Interviewer: The target is a peptidase from Micrococcaceae: MSPGAERRNQRVEQIMWEVVDRLFETWADELQGINFAVRTAPTSASLERATARGETVPLGVATVRQERRNPHRSTRHVVLFRRPIETSAVDEHHLAHIVADVVIELVSEFLNVPPEEIDPIYGTGPHR

The starting nanobody, numbered sequentially along its chain, is: EVQLVESGGGLVQPGGSLRLSCAASGFTISDAFMSWVRQAPGKGLEWIGRIIDDGDTYYNPSLKSLVTISRDNSKNTLYLQMNSLRAEDTATYYCARSEITDDGDTLIYSPFAYWGQGTTVTVSS

Here is the predicted structure of the unmutated complex.
Amino acid sequence: MSPGAERRNQRVEQIMWEVVDRLFETWADELQGINFAVRTAPTSASLERATARGETVPLGVATVRQERRNPHRSTRHVVLFRRPIETSAVDEHHLAHIVADVVIELVSEFLNVPPEEIDPIYGTGPHR
Amino acid sequence: EVQLVESGGGLVQPGGSLRLSCAASGFTISDAFMSWVRQAPGKGLEWIGRIIDDGDTYYNPSLKSLVTISRDNSKNTLYLQMNSLRAEDTATYYCARSEITDDGDTLIYSPFAYWGQGTTVTVSS
């Protein structure tokens, strides 16, 4: 069910893993080198960017982080923000679609491929 | 220290079968999500499939009829059975392990955190 004995059994994380695993069946080469993360709350930088764009509280961010000891190496991260996602959902079914849509949207940013072409489930659920 | 060592590659005729092995050390293979991945010369990576901690397997739909992933927990070893091999199956085959880290605030999932050195399969008449 969950990877390893160290895992936290939280619903957003579980749904994210399921979505990521489904995407890897088709997109392994394109998704190589991307890490997927769930953070409890948005970062200050994400909130500042959303405010500058006139947008609501962000549900996640696609970001590139440079390695501390080797600035010529970087890793790509898809980061979901658990609390805003949970606050947006009215039930479990809705939560699953929000998480899937957010993951797909953020992957779309890295791949420069429309979300609908990444996963046909995108946008098929309740409005968030 | 996590180590993954693939073996069993070699030259095989078209239509043949081959079983690859991945010996794991530094962790218990039944506690991990394990994948097989391949890379044909000059091509990108192609995911073959995964076995998860409860033993369920998942496969790339384009390869599902040709491959079977299994493991032997007593030997801490992952296997890839390949059948009806064709020239396009010529590739270097890797096993990989996922990693999850959690610092209490952020959980990070790295799908291919550890890789083996690979074993080369050549399908040629």

All structures and outcomes here are computed predictions, not measurements.

The first mutant carries D53L in CDR2 and I100D in CDR3. What happens?

Designer: Binder D53 has no consistent partner, while I100 rests against target W17. The calculation strongly disfavors the mutant and cannot place it reliably. A likely reason is that aspartate puts a charge against an aromatic surface, although the two changes are not separated.

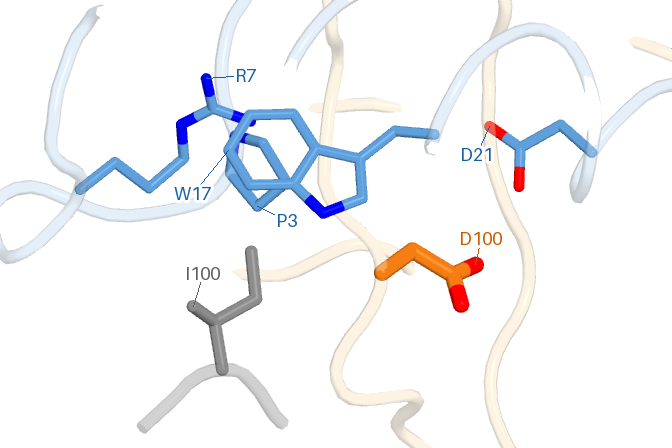
I100D is overlaid on the parent pose near target P3, R7, W17 and D21, with the old side chain gray, the new one orange and target residues blue. Each close-up shows one of several predicted models, with close polar atoms joined by dashes; the text goes by what most predictions agree on, which may be fewer bonds.

Interviewer: What about D53L with L107V in CDR3?

Designer: Binder L107 lies against target E13 and W17 and forms a backbone hydrogen bond with V38. The calculation is indifferent, so the parent sequence stays. Valine keeps E13 and the backbone bond but loses W17, and L53 only grazes target A5. Since D53L is tolerated here, I100D looks the likelier cause of the previous result.

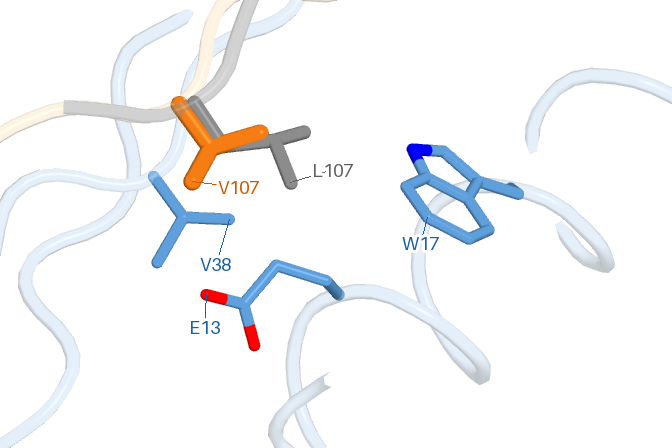
L107V is shown with target E13, W17 and V38.

Interviewer: And F33L in CDR1 with D105Y in CDR3?

Designer: Binder F33 has no stable contact, but D105 forms a salt bridge with target R39 and backbone hydrogen bonds with T40. This pair is heavily disfavored, with no dependable pose. Tyrosine may fit poorly in that polar spot, or the smaller residue at 33 may matter.

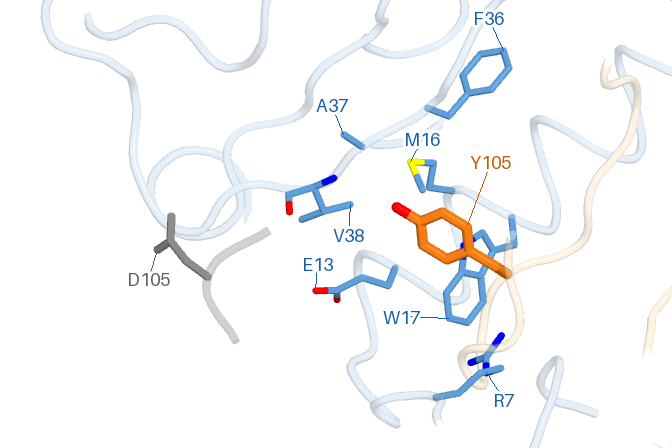
D105Y is overlaid on the parent pose with target R7, E13, M16, W17, F36, A37 and V38.

Interviewer: How do D54S in CDR2 and D102L in CDR3 fare?

Designer: Binder D54 has no regular partner, and D102 is salt-bridged to target R8. The mutant is favored and becomes the parent sequence. L102 now meets target P3, S54 remains unengaged, and D105 loses its backbone pairing with target T40. Nonpolar packing on the proline may be worth more than an exposed salt bridge, though removing the charge at 54 could also contribute.

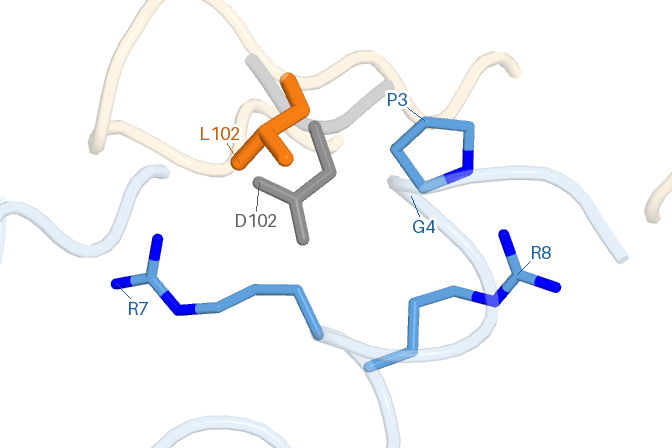
D102L is shown with target P3, G4, R7 and R8.

Interviewer: What do I100V and I108M do, both in CDR3?

Designer: In this parent, I100 sits against target R8 and W17, while I108 just brushes the target strand at N35, F36 and A37. The calculation disfavors the pair. Methionine packs against target N35, A37 and H77, but valine trades R8 and W17 for P3. Its shorter reach may cost more than methionine adds.

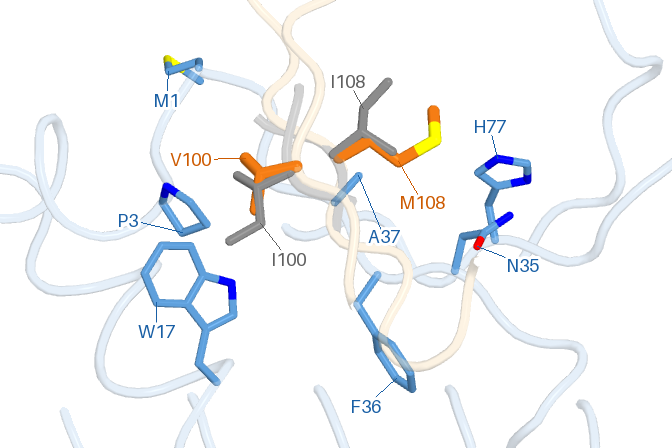
I108M and I100V are shown with target M1, P3, W17, N35, F36, A37 and H77.

Interviewer: And F33W with Y58R in CDR2?

Designer: Binder F33 now touches target R8 and W17, while Y58 has no lasting contact. This mutant is strongly favored and takes over as the parent sequence. R58 forms salt bridges with target D21 and E25, W33 keeps only W17, and framework W47 gains packing on E25. A positive charge facing the acidic side of that helix is a plausible explanation, though the tryptophan's share is unknown.

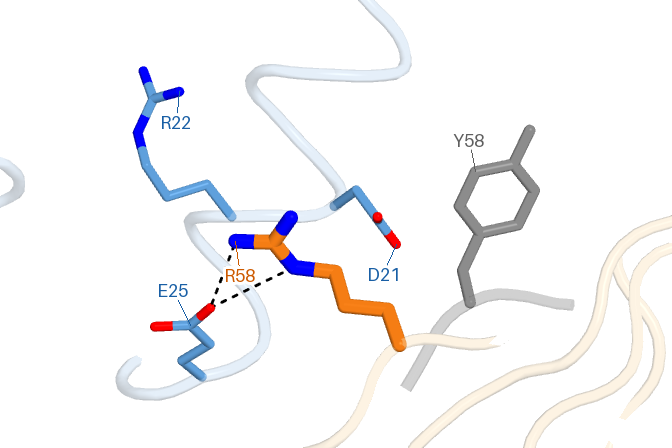
Y58R is shown with target D21, R22 and E25.

Interviewer: What about T106V and L107Q in CDR3?

Designer: Binder T106 skims target A37, V38 and R39, and L107 packs against E13 while pairing with the V38 backbone. Together the changes are disfavored. V106 settles against R39, and Q107 retains the backbone bond but loses E13. That suggests side-chain packing at 107 matters in addition to the backbone pairing.

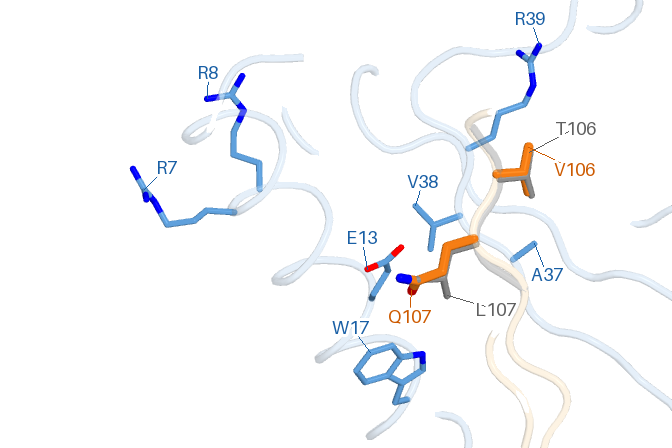
L107Q and T106V are shown with target R7, R8, E13, W17, A37, V38 and R39.

Interviewer: How does D53Q with D105W compare?

Designer: Binder D53 still lacks a steady partner, and D105 hydrogen-bonds to target T40. The calculation disfavors this mutant. Q53 bonds to the backbone of target P3, W105 pairs with the T40 backbone, and binder W33 and I100 pick up the target's N-terminal residues. These added contacts do not explain the result, though losing aspartate at 105 might.

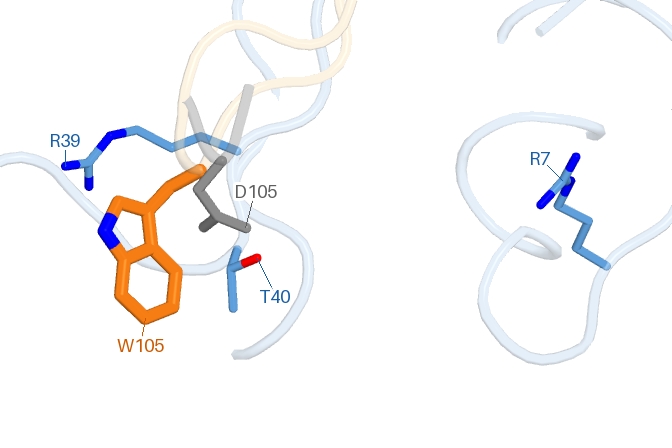
D105W is shown with target R7, R39 and T40.

Interviewer: Suppose R58Y restores the tyrosine, alongside P111V in CDR3?

Designer: Binder R58 pairs with target D21 and E25, and P111 nestles against F24 and F36. The combination is disfavored. Y58 makes no consistent contact, V111 keeps only F24, and binder Y109 also loses its packing on F36. Binder R50 and Y109 gain contacts with D21, apparently too little to offset the missing salt bridges and aromatic packing.

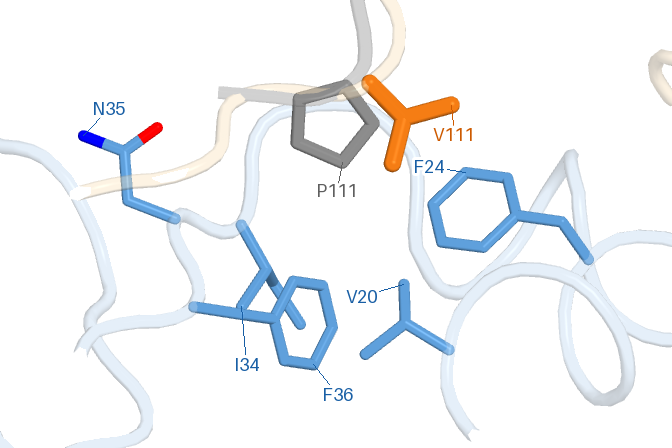
P111V is shown with target V20, F24, I34, N35 and F36.

Interviewer: What happens with D105T and S110L in CDR3?

Designer: Both original residues make hydrogen bonds, D105 to target T40 and S110 to target N35. The calculation disfavors this pair by a wide margin. T105 hardly reaches V38 and T40, while L110 packs against N35 without the hydrogen bond, and binder I108 loses that neighbor. Polar partners along this strand seem important, but either change could dominate.

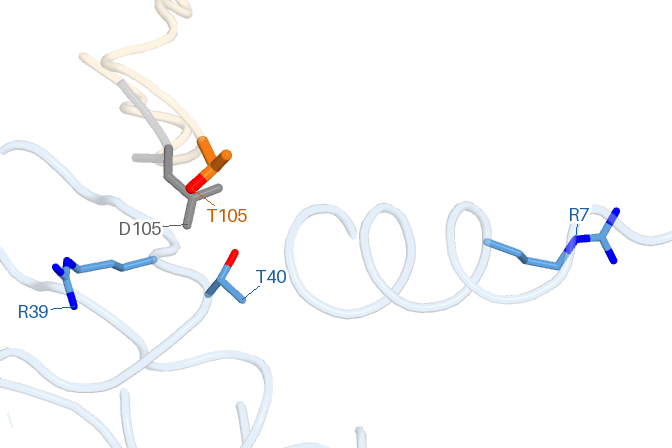
D105T is shown with target R7, R39 and T40.

Interviewer: And P111V with another CDR3 change, D103Y?

Designer: Binder D103 forms a salt bridge with target R65, and P111 contacts F24 and F36. This mutant is disfavored. Y103 finds no stable partner, and V111 again misses F36. The repetition suggests that proline's ring suits this aromatic patch or holds the loop in shape, although both mutants containing P111V also remove charge pairing.

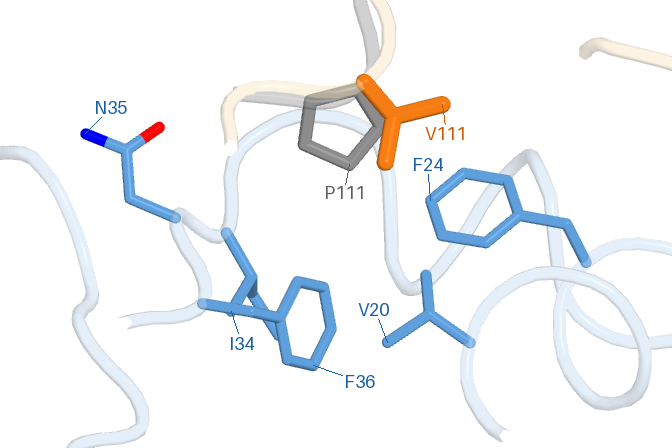
P111V appears beside target V20, F24, I34, N35 and F36.

Interviewer: What about W33F, returning to phenylalanine, with I100F?

Designer: Binder W33 and I100 both lean on target W17. The calculation favors the mutant, making it the parent sequence. Each phenylalanine contacts target R8 as well as W17. Binder L107 gains R8 and Y109 gains target M16, while D103 loses its bridge to R65. Flat rings may fit well against arginine and tryptophan, but the credit belongs to the pair.

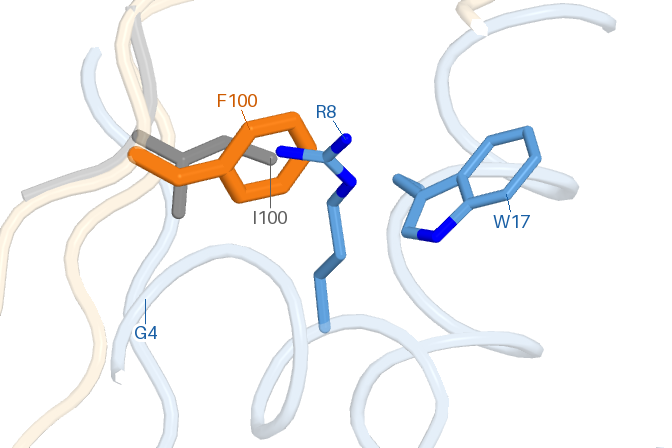
I100F is shown with target G4, R8 and W17.

Interviewer: How do I108W and S110T fare?

Designer: Binder I108 packs against target N35, and S110 hydrogen-bonds to it. The mutant is neither favored nor disfavored, so the parent sequence is kept. T110 preserves the bond and W108 spreads over target N35, F36, A37 and H77, while binder F112 loses target Q32. The broader contact brings no evident net benefit.

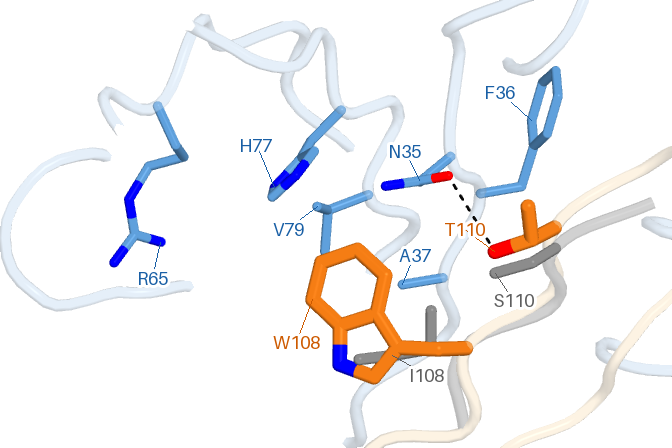
I108W and S110T are shown with target N35, F36, A37, R65, H77 and V79.

Interviewer: And L107N with Y109V in CDR3?

Designer: Binder L107 now touches target R7, R8 and E13, and Y109 covers M16, W17, V20 and F36. Their backbones pair with V38 and F36, respectively. The calculation disfavors these changes. The backbone pairing survives, and N107 hydrogen-bonds to R7 and E13, but V109 packs only against W17 and binder L102 loses target P3. The new polar bonds probably cannot replace the lost hydrophobic packing.

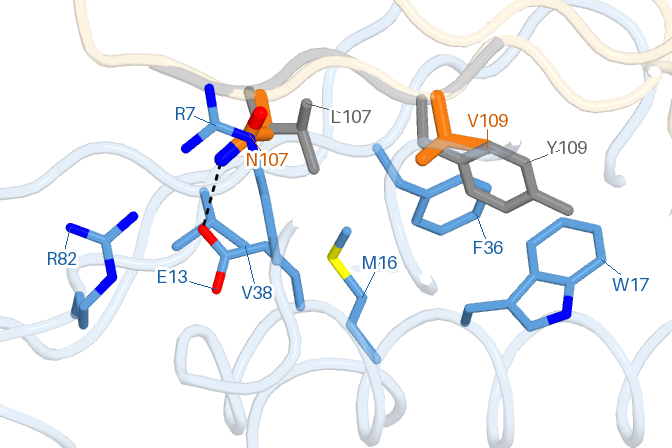
L107N and Y109V are shown with target R7, E13, M16, W17, F36, V38 and R82.

Interviewer: What does R58N with L107D give?

Designer: Binder R58 bridges to target E25 while lying against the similarly charged R22, and L107 contacts R7, R8 and E13. This mutant is strongly disfavored, and its placement is too uncertain to read contacts from. Asparagine cannot keep the salt bridge, and aspartate would put a negative charge near E13, so both may contribute.

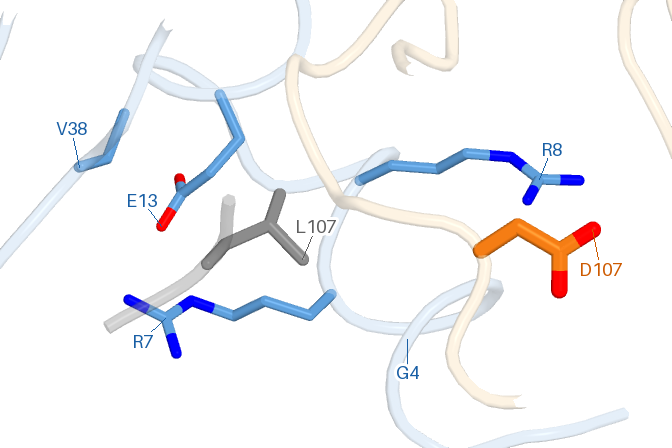
L107D is overlaid on the parent pose with target G4, R7, R8, E13 and V38.

Interviewer: Which sequence ranks highest overall?

Designer: The one carrying D54S, Y58R, I100F and D102L, with phenylalanine back at 33. The calculation strongly favors it over the start and models its interface with confidence. Its sequence is: EVQLVESGGGLVQPGGSLRLSCAASGFTISDAFMSWVRQAPGKGLEWIGRIIDSGDTRYNPSLKSLVTISRDNSKNTLYLQMNSLRAEDTATYYCARSEFTLDGDTLIYSPFAYWGQGTTVTVSS

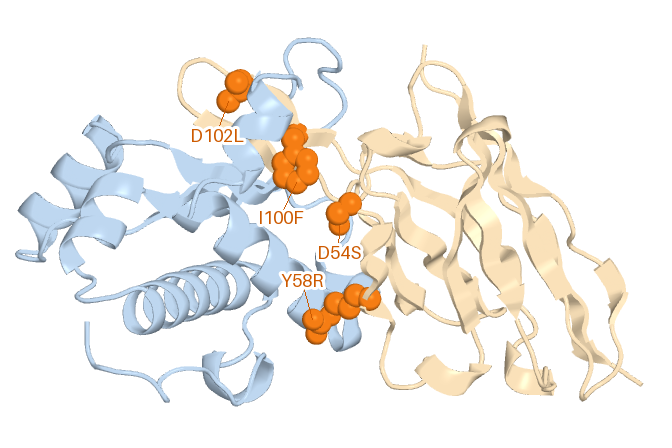
The whole final complex shows the target in pale blue and the binder in pale orange, with side chains that differ from the start as orange spheres.

Interviewer: What does this target want from a binder?

Designer: The predictions favor a CDR3 that runs along the target strand, with the backbones of binder 107 and 109 paired to V38 and F36. Because the changes come in pairs, individual side-chain preferences are inferences. Aromatic rings at binder 33 and 100 suit target R8 and W17, and leucines at 102 and 107 suit the surface around target P3, R7 and E13. Binder Y109 and P111 cover the hydrophobic patch formed by target M16, W17, V20, F24 and F36.

Around that core, the predictions favor matched polar groups: binder arginines at 50 and 58 facing target D21 and E25, aspartate at 105 near target T40, and a small hydroxyl side chain at 110 for target N35. Framework L45 and W47, never varied here, add packing on the target from F24 to Q32.

The designs they favor avoid a charged or smaller residue at binder 100, polar replacements at 107, valine at 109 or 111, and the loss of D105 or R58. Extra contacts alone do not ensure better predicted binding.